Antibody Fv variants against a Streptomyces anti-sigma factor antagonist

The target was an anti-sigma factor antagonist from Streptomyces, with this sequence: MLPNRFDLVVSAQPDVTVVTVTGELDMTTCPYVTRATDDLTLKGQILALDLSALTYMDSSGLNVLLTLRNRAHAEDGVLHLCGVPRQALRVLDLTGTRNLFTLRPCLTP

The starting binder was an antibody Fv: VH: EVQLVQSGAEVKKPGSSVKVSCKASGYTFTDYEIHWVRQAPGQGLEWIGEIDPETGSKNYNQKFKDRATLTVDKSTSTAYMELSSLRSEDTAVYYCARTGDKDDYYWGFAIWGQGTLVTVSS VL: DIQMTQSPSSVSASVGDRVTITCKASQGINDYLAWYQQKPGKSPKLLIYAGNNLQSGVPSRFSDSGSGTDFTLTISSLQPEDFATYFCQQVLWVPTTFGGGTKVEIK

The target site comprised helix residues R86, L89 and R98, strand residues I46, D50, L103 and R104, and loop residues S52, G83, V84 and P105 to T108. Binder residues are marked heavy or light and numbered sequentially along each chain; unmarked residues belong to the target. All structures and binding changes were computed, not measured.

1. Heavy W107F/light W93Y read as a probable loss of predicted affinity against the start. Heavy W107 had made no steady contact, while light W93 in CDR-L3 had rested on target C106, L107 and T108. The candidate could not be placed reliably on the target, so contacts could not assign the loss to either mutation. The start remained the current lead.

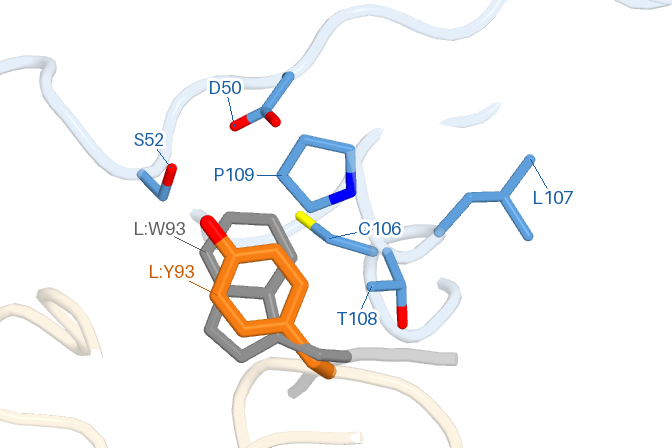
Light W93Y near target D50, S52 and C106 to P109, with the old side chain gray, the new one orange and target residues blue. Each close-up shows one of several predicted models, with close polar atoms joined by dashes; some don't hold up in repeat predictions, and the text doesn't count them.

2. Heavy W107F/light V94L was assessed, and the binder was predicted to far outperform the current lead. Heavy position 107 still lacked a steady contact. Light L94 kept the valine's packing against target P105 and its backbone hydrogen bond to C106, gave up L107, and added backbone hydrogen bonding to T108. Leucine may have seated CDR-L3 better along this loop, although neither mutation was isolated. Both were carried forward.

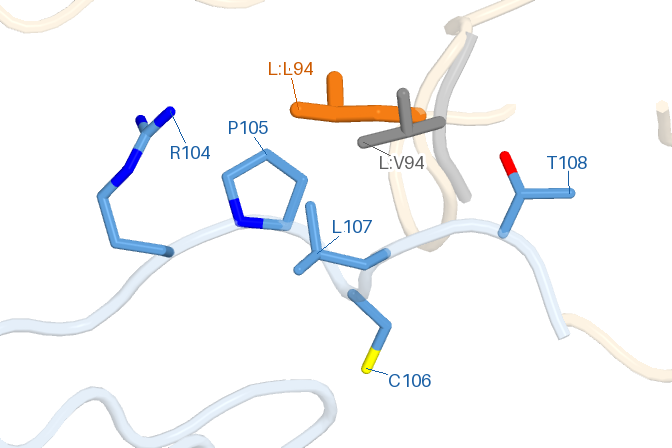
Light V94L beside target R104 to T108.

3. With heavy D104I/light D31R in place, predicted binding fell sharply. Heavy D104 had only grazed target R98, whereas light D31 had formed a salt bridge with R86. No dependable pose emerged. Setting arginine opposite arginine plausibly turned attraction into repulsion, though removing the heavy-chain acid may also have mattered. Neither mutation was kept.

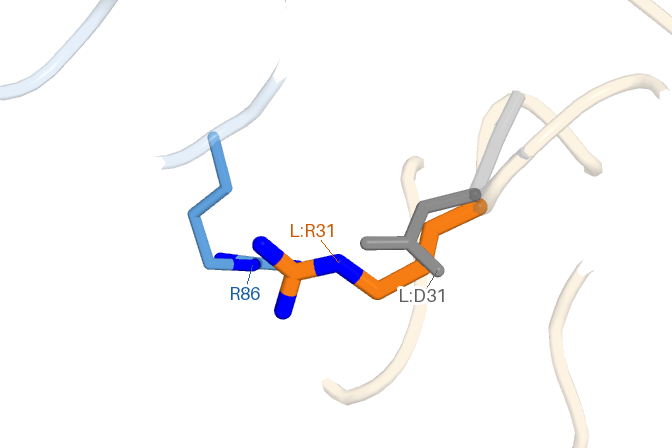
Light D31R near target R86, with the variant laid onto the earlier design's pose.

4. Given heavy S57R/light W93Y, the binder was expected to bind better. Heavy S57 had no steady partner, but the longer arginine formed a salt bridge with target D15 and lay against I46. Light Y93 still covered C106, L107 and T108, trading contact with P109 for a hydrogen bond to D50. Nearby, light L94 regained L107 and lost a hydrogen bond to T108. Light W93Y had also been in the losing first candidate, so either its effect depended on context or the accompanying mutations decided the outcomes. This candidate became the current lead.

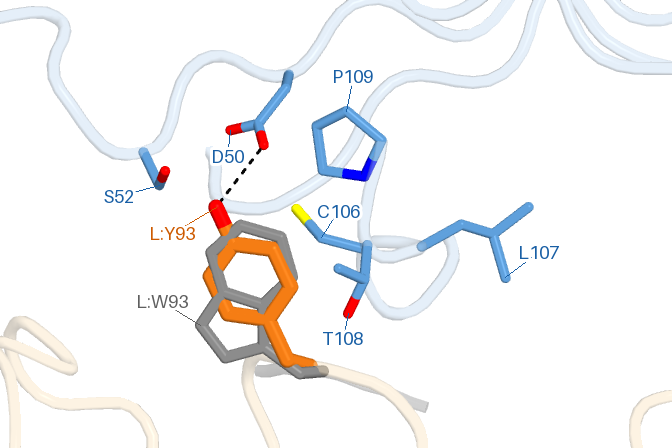
Light W93Y among target D50, S52 and C106 to P109.

5. The computed binding change for light N30R/light Y32N was a large decrease. Light R30 kept the hydrogen bond to the target S52 backbone, packed against that residue and also bonded to the G83 backbone. Light N32, however, lost the tyrosine's packing on G83 and its bond to the V84 backbone, and light Y93 let go of D50. The new contacts apparently could not replace the aromatic ring. The current lead stood.

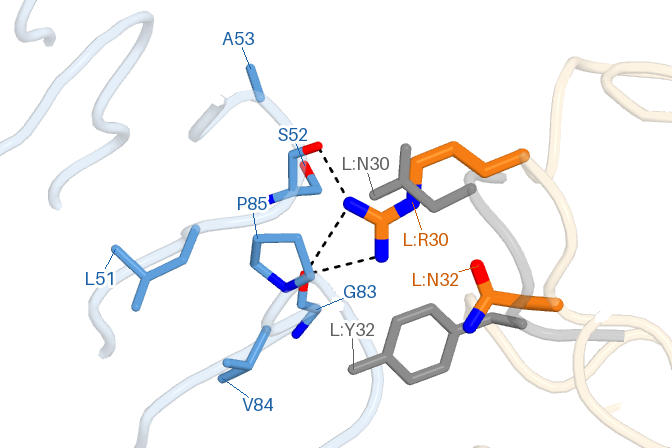
Light N30R/light Y32N near target L51 to A53 and G83 to P85.

6. After heavy Y106G/light L94W, the modelled interface was far less stable. Heavy Y106 had brushed target R86 and L89, and glycine made no steady contact. Light W94 retained the leucine's contacts and added a backbone hydrogen bond to T108, while light Y93 slipped off L107. These small changes did not explain so large a loss; glycine may have loosened CDR-H3, or tryptophan crowded its neighbour. The pair was dropped.

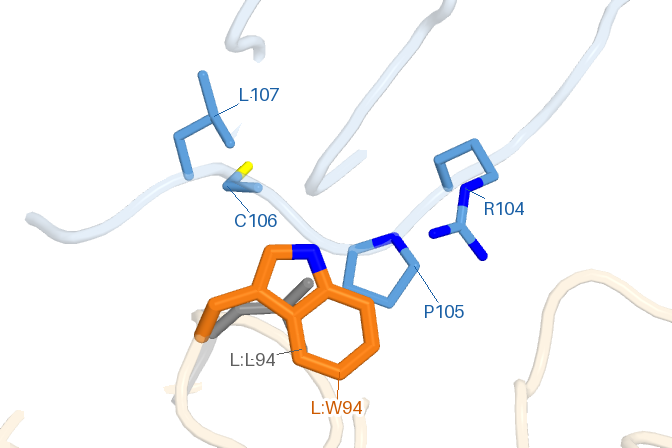
Light L94W beside target R104 to L107.

7. Heavy E50D/light L94F read as a large loss of predicted affinity. Heavy E50 in CDR-H2 had formed a salt bridge with target R104, which aspartate, a methylene shorter, did not make. Light F94 held the backbone bond to C106 but no longer packed against P105 or L107. The pose also shifted, and heavy R57 left I46. Either the shorter acid or the bulkier ring could have been responsible, and neither was retained.

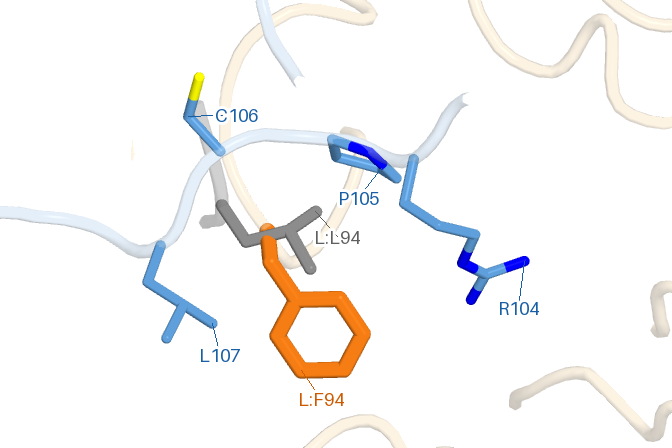
Light L94F beside target R104 to L107.

8. On assessment, heavy E50D/heavy R57S was predicted to fall far short of the current lead. Aspartate again missed target R104, and the return to serine removed the contacts with D15 and I46. Both CDR-H2 side chains were probably now too short to reach the target. The current lead was unchanged.

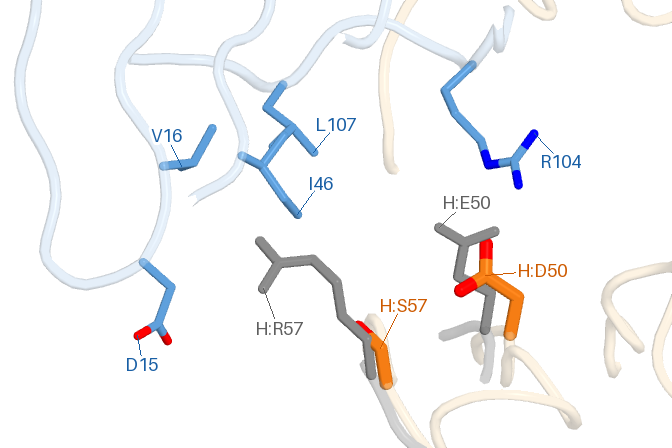
Heavy E50D/heavy R57S with target D15, V16, I46, R104 and L107.

9. With light Y32F/light T96F in place, predicted binding rose. Light F32 stayed against target G83 but, lacking a hydroxyl, lost the hydrogen bond to the V84 backbone. Light F96 packed against P105, where threonine had made no steady contact. Aromatic faces suit proline rings, so this contact plausibly helped, though the mutations were not tested separately. Together with candidate 5, the result suggested that the ring at light position 32 mattered more than the hydroxyl. Both mutations entered the current lead.

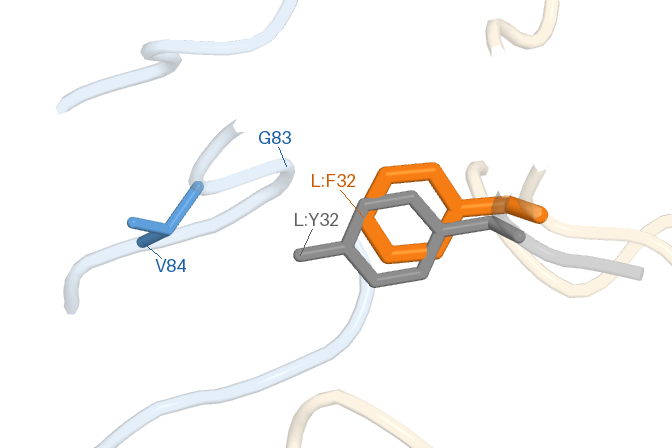
Light Y32F beside target G83 and V84.

10. Given heavy F107N/light Y93N, the binder was expected to bind far worse. In the current lead, heavy F107 lay against target R104 and P105, and asparagine lost both. Light Y93 had hydrogen-bonded to D50 and S52 while covering C106 to T108, but light N93 merely skimmed C106 and T108. A new salt bridge from heavy D104 to R98 apparently did not make up for the missing rings. The candidate was set aside.

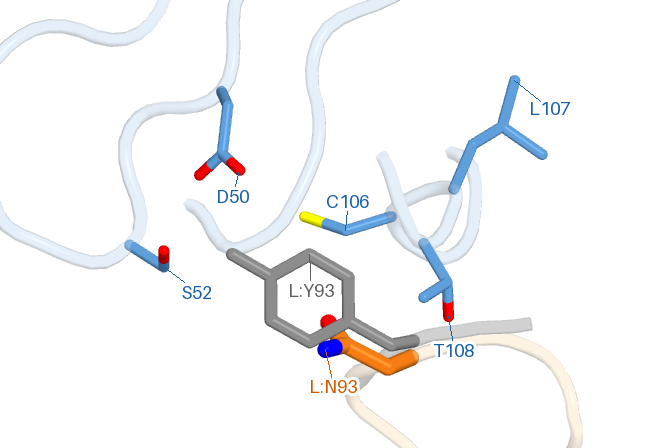
Light Y93N near target D50, S52 and C106 to T108.

11. For heavy E50D/light D31G, the computed change was a steep decrease in binding. The salt bridges from heavy E50 to target R104 and from light D31 to R86 both vanished, with nothing gained elsewhere. This supported a role for pairing acids with the target's arginines, without showing which pairing mattered more. Both original acids stayed.

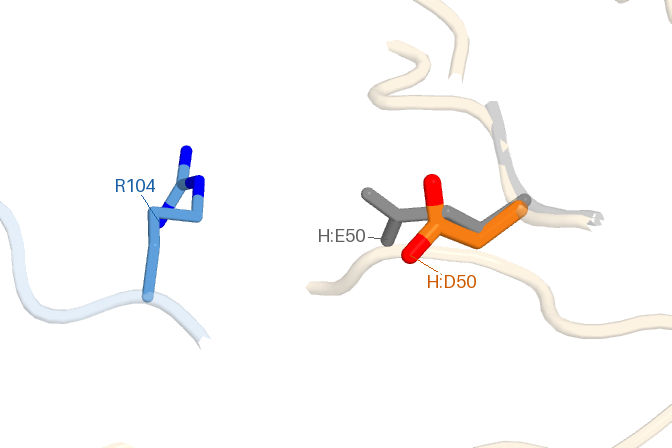
Heavy E50D near target R104.

12. The interface after heavy F107V/light F96V was modelled as much less stable. Both phenylalanines had touched target P105, and heavy F107 had also met R104; neither valine made a steady contact. Heavy D104 and heavy Y105 picked up contacts, but light L94 lost L107. Hydrophobic character alone seemed insufficient around P105 without the reach and flat face of a ring. The phenylalanines were kept.

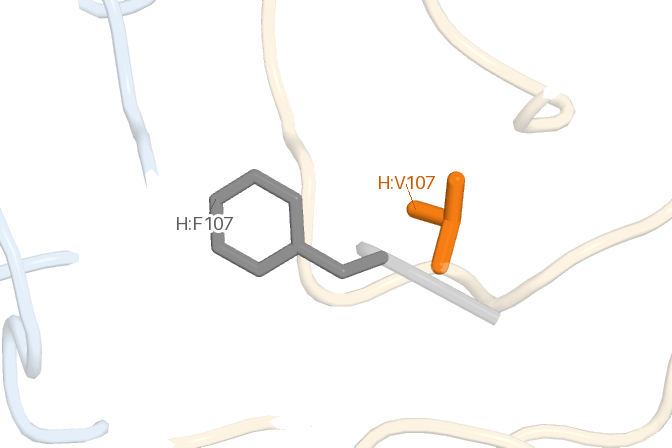
Heavy F107V, with the old binder laid onto the new pose and no target residue near enough to draw.

13. Heavy E50D/heavy Y105F read as a severe loss of predicted affinity. Heavy F105 extended the tyrosine's contact with target L89 to G83, V84 and L103, yet the salt bridge to R104 disappeared again. Every candidate carrying heavy E50D had fared far worse, whatever its partner, which implicated the shortened acid and left heavy Y105F unresolved. Neither was adopted.

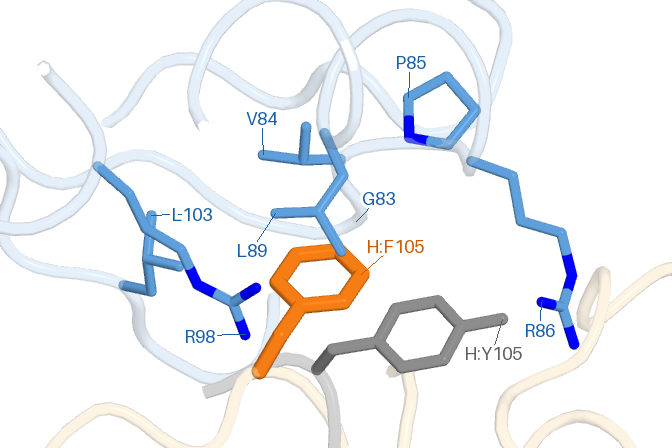
Heavy Y105F among target G83 to R86, L89, R98 and L103.

14. When assessed, light Y93F/light L94V was predicted to underperform the current lead by a wide margin. Light F93 lost the hydrogen bonds to target D50 and S52 and packed only against C106, while light V94 lost L107. Heavy E50 and heavy R57 also disengaged from R104 and I46, respectively. The hydroxyl and the longer leucine may have helped position the whole Fv. The current lead was retained.

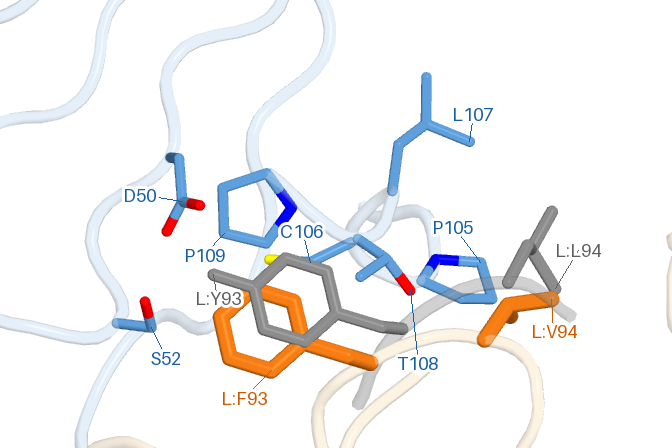
Light Y93F/light L94V near target D50, S52 and P105 to P109.

15. With heavy E33Y/light L92N in place, predicted binding fell. Heavy Y33 still lay against target R104 but could not form the glutamate's salt bridge. Light N92 kept the backbone bond to C106 and replaced packing against S52 with a hydrogen bond, while light Y93 lost D50 and L107. The missing charge, the disturbed CDR-L3 or both could have explained the decline. The pair was not kept.

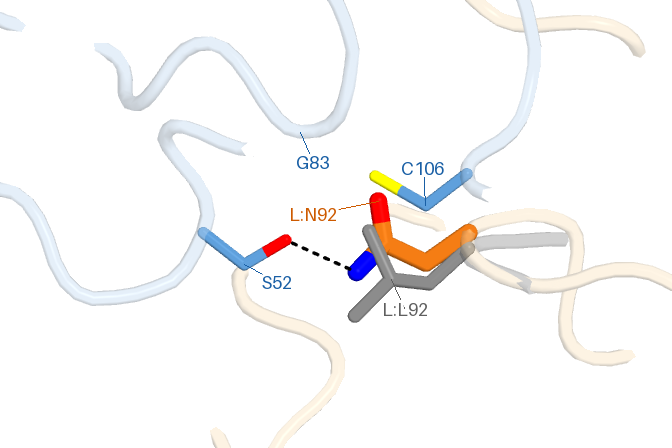
Light L92N near target S52, G83 and C106.

The best design overall was candidate 9, predicted to bind far better than the start, with a confidently modelled interface. It carried heavy S57R/W107F and light Y32F/W93Y/V94L/T96F.

Its sequence was: VH: EVQLVQSGAEVKKPGSSVKVSCKASGYTFTDYEIHWVRQAPGQGLEWIGEIDPETGRKNYNQKFKDRATLTVDKSTSTAYMELSSLRSEDTAVYYCARTGDKDDYYFGFAIWGQGTLVTVSS VL: DIQMTQSPSSVSASVGDRVTITCKASQGINDFLAWYQQKPGKSPKLLIYAGNNLQSGVPSRFSDSGSGTDFTLTISSLQPEDFATYFCQQVLYLPFTFGGGTKVEIK

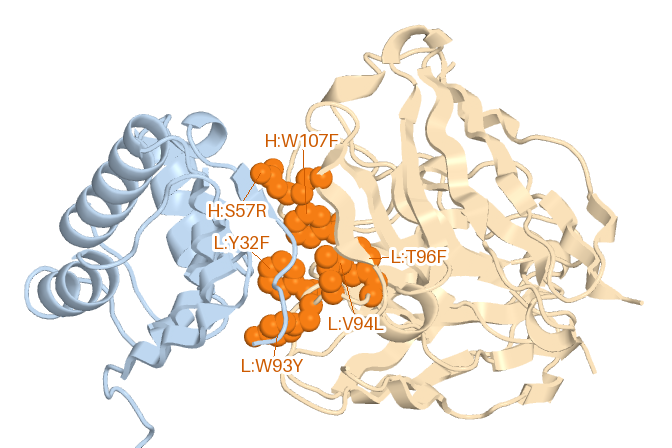
The final complex, with the target pale blue, the binder pale orange and side chains that differ from the start as orange spheres.

Although mutations were tested only in pairs, the predictions favored a binder centred on target R104 to T108. Light L92 and light L94 paired their backbones with C106 while their side chains supplied nonpolar packing. Light position 93 suited tyrosine, which both covered C106 to T108 and hydrogen-bonded to D50 and S52. Phenylalanines at heavy 107 and light 96 met P105, and a ring at light 32 covered G83.

Around this core, the predictions favored glutamates at heavy 33 and 50 for R104, aspartate at light 31 for R86, and arginine at heavy 57 against I46, though its bridge to D15 was absent from the final model. They disfavored candidates that shortened, removed or reversed those acids, exchanged the contacting rings for small side chains, or put an aromatic at light 94, even when new contacts appeared elsewhere.